# Fitting a Minibinder to a Ricin B Lectin Domain

The binder covers a patch of strands and loops on a ricin B lectin domain-containing protein from Cutaneotrichosporon oleaginosum, where aromatic rings lie among charged side chains and glycines.

Target sequence: MVAFTSILATLAVAGAADQAPALEPRAQINGRLHSALRGDLCVGLSGTSDGSKLMLKSCWDESTSVSFNDGDGLLWFNQAGRVADIPWGNYYDGQNPQLWASGPNDNQRWYRHSPASQRNGDGVSQWEWQQIKTQNGGNFCLDVHEGRAEPGAQIQIWSCAGGDSRNQAFYFA

Starting minibinder, 78 residues: EEEEEEEEEAEEAKKKYLKILREIFDKYSEEHPDDEEFIIAIFKVYSAVEKLVKEGKNEEIKKKIKEFMEKYGVEVEI

Co-folded model of the target and the binder:
């Protein structure tokens, strides 16, 4: 038996594609990934080369321009032409995602998740914010280290909160 | 060569509109700090401007920014 991928391109199943690629992109988002801790802070970069760190930056900073496609799960940083990556595929609380050239790697795949119990989110962002989860390696989310709402604050992965956590709450705009 | 000139013009226009949007942001936020609705709205305008700049639609950009300023009661020279 041989795996066939070419004839399946015509179908997309919303919500059912958690861990499975959609046949069509459900959404492509171009913009910035805003932190719910402080809406004028966005996920950006320490630099544009492989190995650069993800960190909060002013959303006006060029490094905060991102593109995300639900179909392939890649989070592109448009300035650098590179993606968010989990170093060596090692998933643990406090691991620092990095900027890296895109490839077929499972450690570069993310998905958006809006927890069902998001009524604890206050204000305008309570229904638009999402967790940005790793597709592999367990239940990990992009996370603002120690909830520091300031430029330069470290972005890490951390076990996803079951309820709301503003450290793991982001919205695209 | 023609493609290069269009990209340079688009990038220069983008920088101009970015400065205008930052000025609007600074003025409004001075009087309304931590207004999340405004922050979301201005960055949605910025994303729209980025797309329209690539399409060369400067008059649409100016209109969108003027309508945004009117909605939030901010005046900045375009």
């Amino acid at each position: 038996m041989v795996a066939f991928t070419s004839i399946l391109a015509t179908l997309a199943v919303a919500g059912a594609a958690d861990q499975a690629p959609a046949l069509e992109p459900r959404a492509q988002i171009n913009g910035r990934l805003h932190s719910a801790l402080r809406g004028d802070l966005c996920v950006g970069l320490s630099g544009t080369s492989d190995g650069s760190k993800l960190m909060l930056k002013s959303c006006w900073d060029e490094s905060t321009s991102v593109s995300f496609n639900d179909g392939d799960g890649l989070l592109w940083f448009n300035q650098a032409g590179r993606v968010a990556d989990i170093p060596w595929g090692n998933y643990y609380d406090g691991q620092n995602p990095q900027l890296w050239a895109s490839g077929p790697n499972d450690n570069q795949r993310w998905y958006r998740h809006s927890p069902a119990s998001q009524r604890n989110g206050d204000g305008v962002s309570q229904w638009e914010w999402q967790q940005i989860k790793t597709q592999n390696g367990g239940n990990f989310c992009l996370d603002v280290h120690e909830g520091r709402a300031e430029p330069g604050a470290q972005i890490q992965i951390w076990s996803c909160a079951g309820g709301d956590s503003r450290n793991q709450a982001f919205y695209f705009a | 060569e023609e493609e290069e000139e269009e990209e340079e013009e688009a990038e220069e226009a983008k920088k101009k509109y970015l400065k205008i949007l930052r000025e609007i942001f600074d003025k409004y936020s001075e009087e309304h700090p931590d207004d999340e609705e405004f922050i979301i709205a201005i960055f949605k305008v910025y994303s729209a401007v980025e797309k329209l700049v690539k399409e060369g639609k400067n008059e649409e950009i100016k209109k969108k920014i003027k309508e945004f300023m009117e909605k939030y009661g901010v005046e900045v020279e375009i």

On the binder's first helix, Leu18, Leu21, Arg22 and Phe25 gather around target Trp60. From the second helix, Phe43 rests against target Arg32, His34, Cys59 and Trp60, while Tyr46 and Glu50 also engage that arginine. Binder Ile39 and Ile40 meet target Gly39 and Tyr171, respectively.

Each candidate carries swaps made in the parent sequence, the best design up to that point. All structures and effects described are model predictions, untested by experiment.

## 1. Asp26Glu + Lys63Glu

Note on Asp26Glu + Lys63Glu: predicted binding stays put. These positions, on the first and third helices, make no lasting contact with the target before or after, which probably explains why even a charge reversal matters little. The parent sequence is kept.

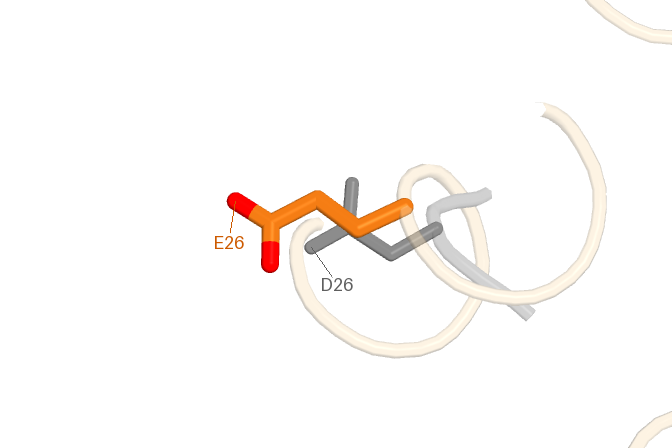
Asp26Glu, with the old side chain gray and the new one orange; target residues, blue in other close-ups, are too distant to appear. Here and below, any dashes link polar atoms that lie close in one sampled model; a bond that most other predictions lack is treated as absent in the text.

## 2. Glu31Phe + Phe43Trp

Here is the call for Glu31Phe + Phe43Trp: predicted binding is sharply down. Position 31 stays clear of the target. Trp43 keeps the phenylalanine's partners and adds target Ala173, but the binder shifts, and target Arg32 loses its packing with Tyr46 and its salt bridge with Glu50. The larger ring may not fit without displacing the helix. Neither swap is retained.

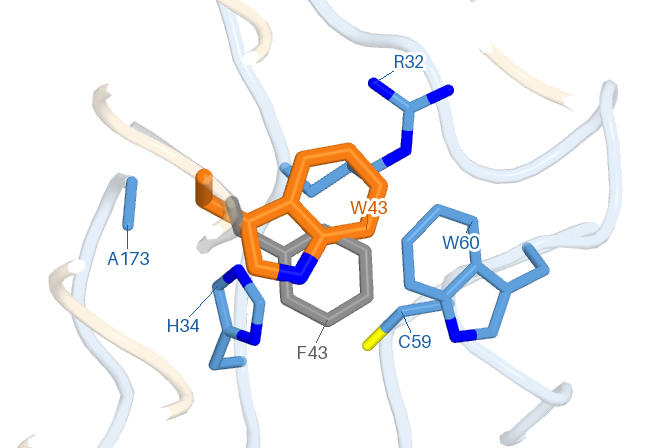
Phe43Trp among target Arg32, His34, Cys59, Trp60 and Ala173.

## 3. Arg22Lys + Ile40Val

The modelled interaction between the target and the Arg22Lys + Ile40Val variant is essentially unaffected. Lysine, like arginine, lays a long, positively charged side chain against target Trp60. Valine, one carbon smaller than isoleucine, still reaches target Tyr171. The parent sequence stands.

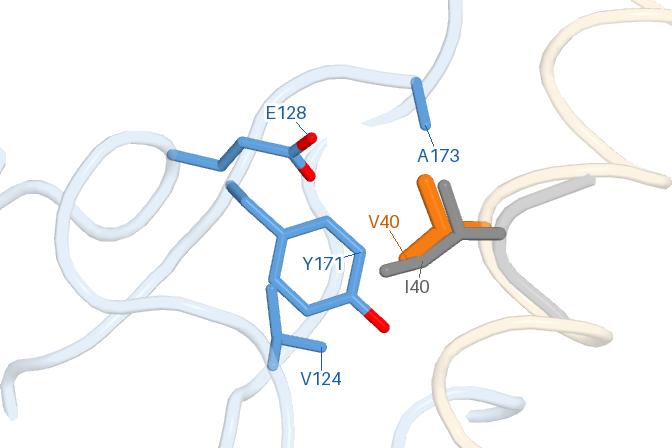
Ile40Val near target Val124, Glu128, Tyr171 and Ala173.

## 4. Arg22Lys + Ser47Thr + Lys51Gln

Should Arg22Lys + Ser47Thr + Lys51Gln be adopted, the target is expected to be held more tightly. On the second helix, Ser47 only grazes the target, whereas Thr47 hydrogen-bonds to target Arg32. Lys22 stays on target Trp60, and position 51 has no regular partner in either form.

Elsewhere, binder Lys14 gains a salt bridge to target Glu62, and Glu37 and Ile40 pick up target Trp127 and His34, respectively, although Phe43 leaves target Arg32. Threonine is a plausible contributor, but its effect is not isolated. All three swaps enter the parent sequence.

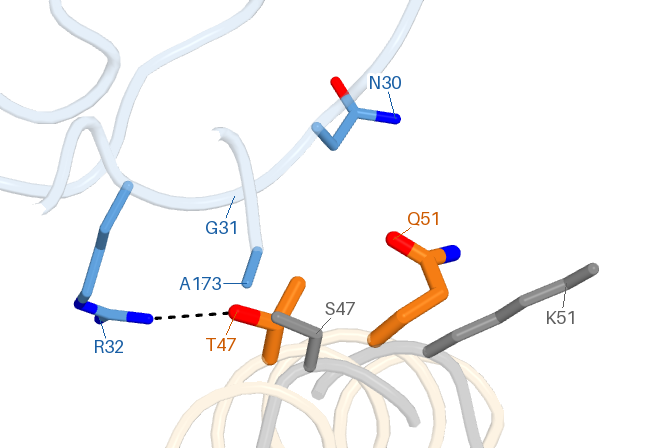
Ser47Thr + Lys51Gln with target Asn30, Gly31, Arg32 and Ala173.

## 5. Leu21Asn + Glu50Asp

With Leu21Asn + Glu50Asp, computed binding comes out weaker than for the parent sequence. Asn21 still touches target Trp60, but offers a polar amide in place of leucine's hydrocarbon. Asp50, one methylene shorter than glutamate, loses the salt bridge to target Arg32. Binder Phe43 regains that arginine, while Ile40 loses target His34. Either swap could be responsible, and both are dropped.

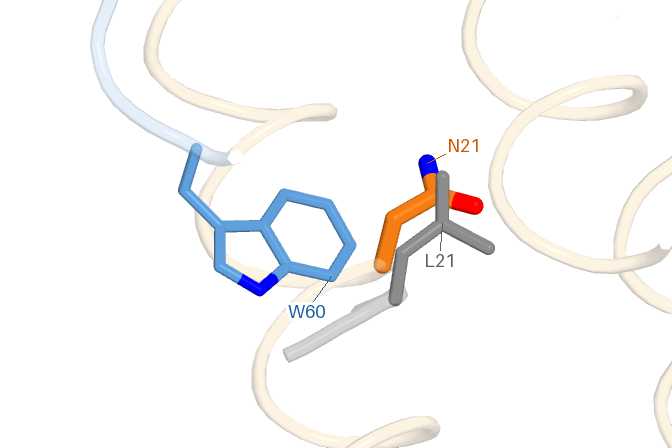
Leu21Asn beside target Trp60.

## 6. Ile39Lys + Thr47Trp

Note on Ile39Lys + Thr47Trp: predicted binding goes up. Trp47 trades threonine's hydrogen bond for packing against target Asn30 and Gly31, where glycine's lack of a side chain may leave room for a broad ring. Lys39 keeps isoleucine's contacts with target Gly39 and Asp40, bringing positive charge near the acid.

Binder Glu36 also gains a hydrogen bond to the backbone of target Gly39, while Glu37 leaves target Trp127. Both swaps are carried forward, their separate contributions unknown.

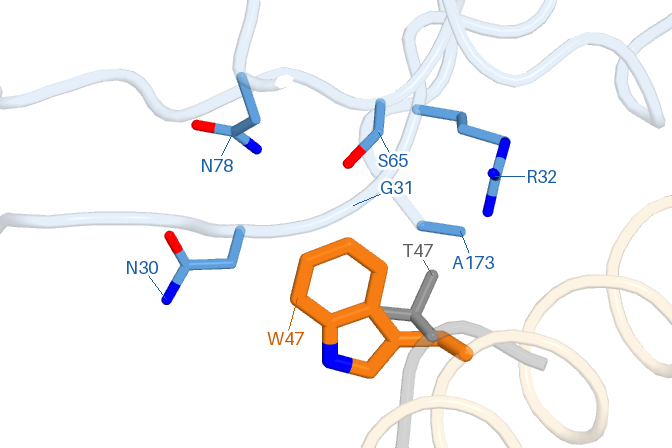
Thr47Trp with target Asn30, Gly31, Arg32, Ser65, Asn78 and Ala173.

## 7. Lys39His + Ile42Leu

Here is the call for Lys39His + Ile42Leu: modelled binding is far down. Histidine, shorter than lysine and mostly neutral, loses target Asp40 and only brushes Gly39. Leu42, on the second helix, meets target Trp60 as isoleucine does, but branches differently. The Glu36 hydrogen bond disappears, as do the contacts of Phe43 with target Asp40 and Lys44 with target Ala173, suggesting a less well seated helix. The pair is discarded.

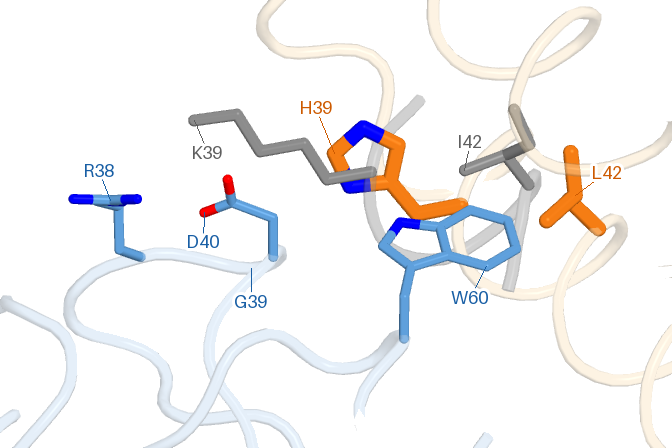
Lys39His + Ile42Leu with target Arg38, Gly39, Asp40 and Trp60.

## 8. Lys22Arg + Ile42Phe

The predicted interaction between the target and the Lys22Arg + Ile42Phe variant suffers greatly. Both positions still touch target Trp60, but binder Leu18 no longer does. Target Glu62 loses its salt bridge with Lys14, along with its like-charged neighbour, binder Glu11. Since arginine and lysine appear interchangeable in candidate 3, crowding of the first helix by Phe42 is the likelier cause. The parent sequence remains.

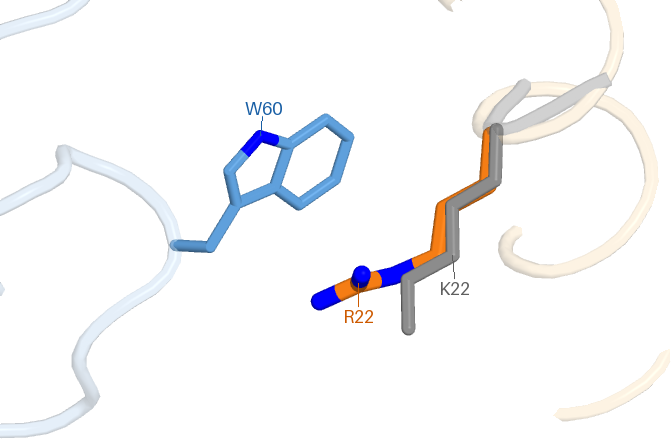
Lys22Arg beside target Trp60, with the old binder laid onto the new pose.

## 9. Ile40Val + Phe43Tyr

Should Ile40Val + Phe43Tyr be adopted, the target is expected to be held far more weakly. No reliable bound arrangement emerges, so the new contacts are unknown. In the parent sequence, Ile40 touches target His34 and Tyr171, and Phe43 sits among target His34, Asp40, Cys59 and Trp60. Valine is tolerated in candidate 3, so suspicion falls on tyrosine's hydroxyl, which may lack room or a partner. Neither swap is kept.

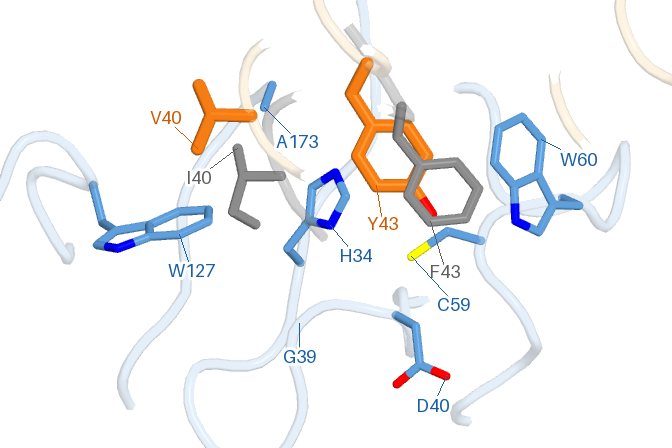
Ile40Val + Phe43Tyr with target residues including His34, Asp40, Cys59 and Trp60.

## 10. Glu36Val + Glu37Leu

With Glu36Val + Glu37Leu, computed binding comes out weaker than for the parent sequence. Near the start of the second helix, Leu37 gains contact with target Trp127, but valine's side chain cannot hydrogen-bond to the backbone of target Gly39. The added packing apparently fails to repay the loss of the glutamates, and both swaps are set aside.

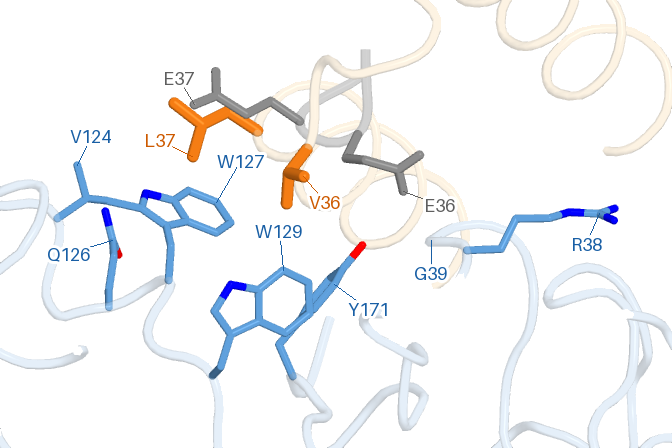
Glu36Val + Glu37Leu near target residues including Arg38, Gly39 and Trp127.

## 11. Lys39Thr + Phe43Tyr

Note on Lys39Thr + Phe43Tyr: predicted binding goes down steeply. The binder cannot be placed with confidence. Threonine removes the positive charge beside target Asp40, and tyrosine again adds a hydroxyl to the central ring. The resemblance to candidate 9 points to Tyr43, although it is never tested alone. The parent sequence is unchanged.

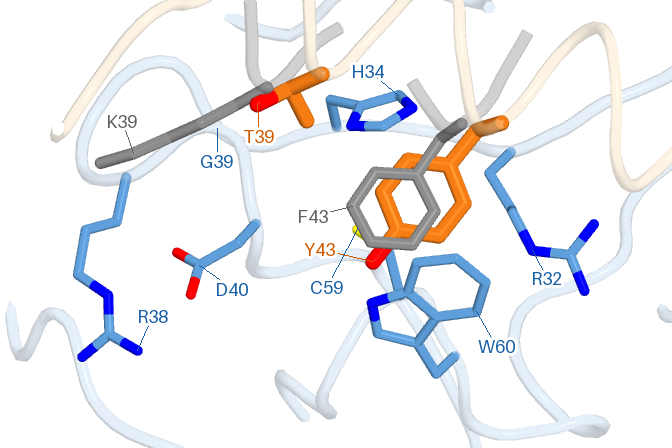
Lys39Thr + Phe43Tyr with target residues including His34, Gly39, Asp40 and Trp60.

## 12. Glu37Tyr + Phe43His + Tyr46Ile

Here is the call for Glu37Tyr + Phe43His + Tyr46Ile: modelled binding is down heavily. There is no dependable complex to inspect. Glu37 has no stable partner in the parent sequence, but histidine makes the central ring smaller and more polar, and isoleucine removes the ring lying against target Arg32 and Trp60. Lost aromatic packing is a reasonable explanation. None of the swaps is retained.

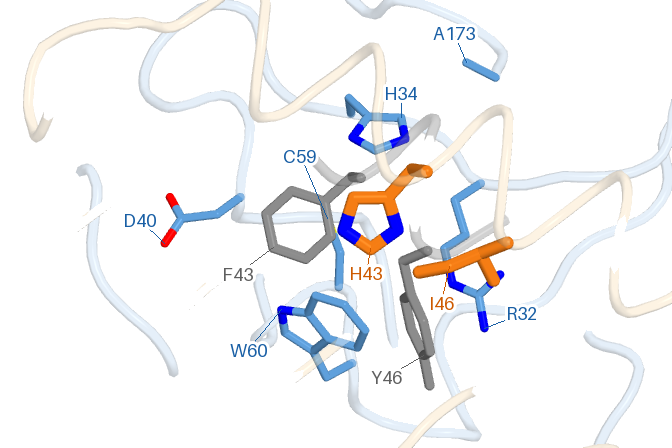
Phe43His + Tyr46Ile with target residues including Arg32, His34 and Trp60.

## 13. Lys14Gln + Phe43Tyr + Tyr46Glu

The computed interaction between the target and the Lys14Gln + Phe43Tyr + Tyr46Glu variant suffers severely. Its placement is uncertain, leaving chemistry as the guide. Neutral glutamine cannot form the salt bridge to target Glu62, glutamate offers no ring to target Trp60, and Tyr43 repeats a suspect swap. All three are dropped.

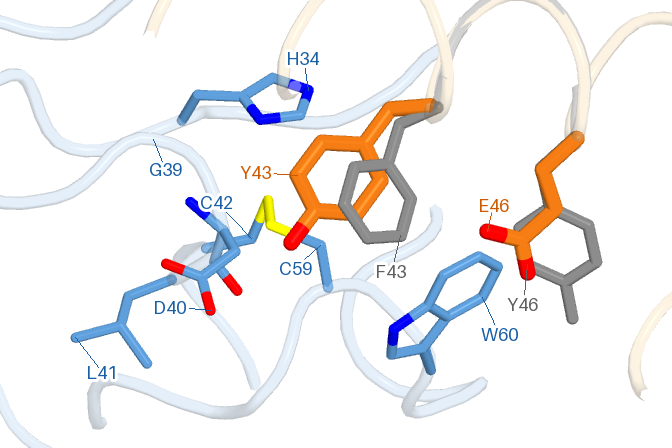
Phe43Tyr + Tyr46Glu laid onto the earlier pose, near target residues including His34, Asp40, Cys59 and Trp60.

## 14. Leu18Glu + Glu37Val + Ile42Phe

Should Leu18Glu + Glu37Val + Ile42Phe be adopted, the target is predicted to be held much more weakly. No trustworthy pose is found. Leu18 and Ile42 both touch target Trp60 in the parent sequence, so charge at one and bulk at the other may disrupt that hydrophobic cluster. The part played by Val37 is unclear, and the parent sequence stands.

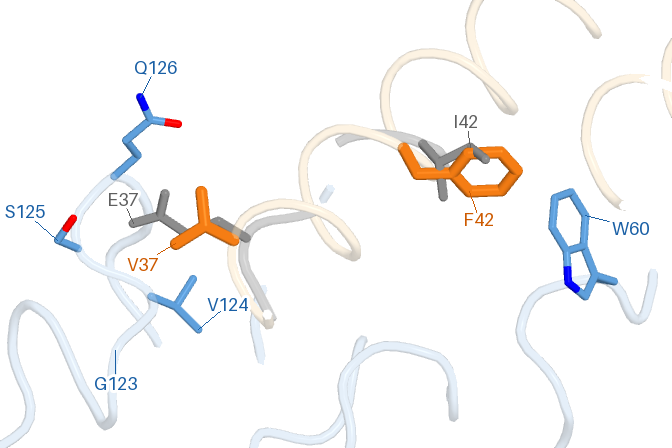
Glu37Val + Ile42Phe laid onto the earlier pose, with target Trp60 and Gly123 through Gln126.

## 15. Asp34Gly + Lys44Arg

With Asp34Gly + Lys44Arg, predicted binding comes out stronger than for the parent sequence. On the second helix, Arg44 keeps lysine's contact with target Ala173 and adds Trp127, whose ring may suit the flat guanidinium group. Position 34, in a binder loop, stays off the target, though glycine could ease the turn. Either may contribute, and both join the parent sequence.

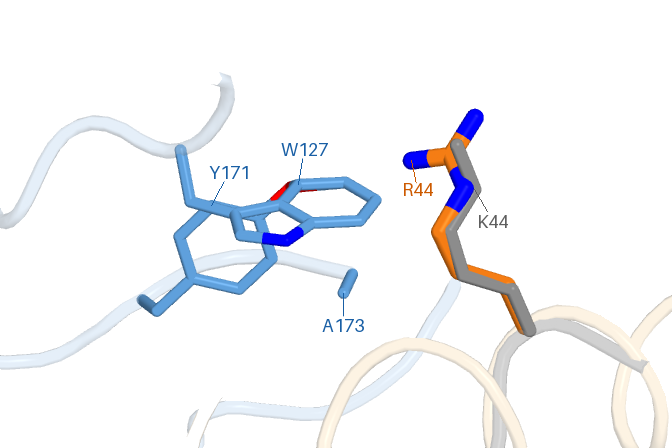
Lys44Arg with target Trp127, Tyr171 and Ala173.

## 16. Arg44Met + Tyr46Lys

Note on Arg44Met + Tyr46Lys: modelled binding falls a long way. The bound geometry becomes unreliable. Methionine removes the guanidinium group from the residue meeting target Trp127, while lysine replaces an aromatic ring with a positive charge that may repel target Arg32. Neither swap is adopted.

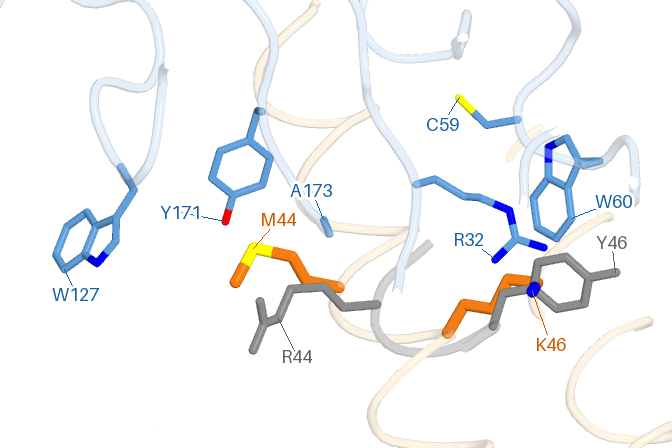
Arg44Met + Tyr46Lys with target residues including Arg32, Trp60, Trp127 and Ala173.

## The resulting design

Candidate 15 is the best overall, with predicted binding far stronger than at the start. It carries Arg22Lys + Asp34Gly + Ile39Lys + Lys44Arg + Ser47Trp + Lys51Gln.

Final sequence: EEEEEEEEEAEEAKKKYLKILKEIFDKYSEEHPGDEEFKIAIFRVYWAVEQLVKEGKNEEIKKKIKEFMEKYGVEVEI

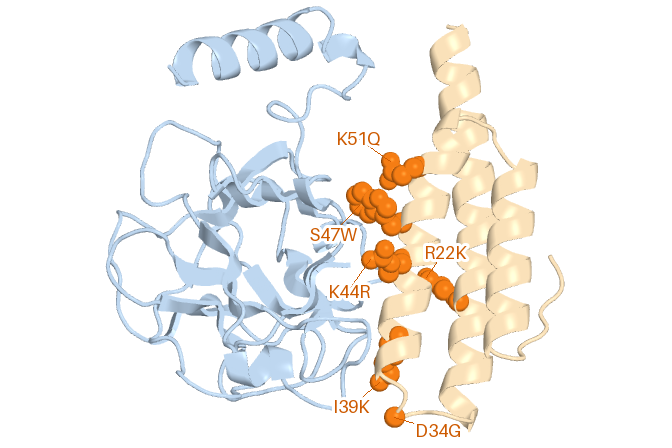
The final complex, with the target pale blue, the binder pale orange and side chains that differ from the start as orange spheres.

## What this target wants

The predictions favor a closely fitted, largely hydrophobic cluster around target Trp60, built from binder Leu18, Leu21, Phe25, Ile42, Phe43 and Tyr46, with lysine or arginine at position 22. Beside it, they favor a branched hydrocarbon at position 40 against target Tyr171, Trp47 over target Asn30 and Gly31, and Arg44 against target Trp127.

Long, charged side chains complete the modelled interface. Binder Lys14, Lys39 and Glu50 form salt bridges with target Glu62, Asp40 and Arg32, respectively, while Glu36 hydrogen-bonds to target Gly39 and Glu37 to target Ser125.

Because the swaps come in groups, single-position rules remain inferences. Still, every candidate that replaces Ile42, Phe43 or Tyr46 fares far worse, even with a similar side chain. The predictions favor preserving those three, keeping positions 18 and 21 nonpolar, and avoiding swaps that shorten or neutralize the charged residues reaching the target.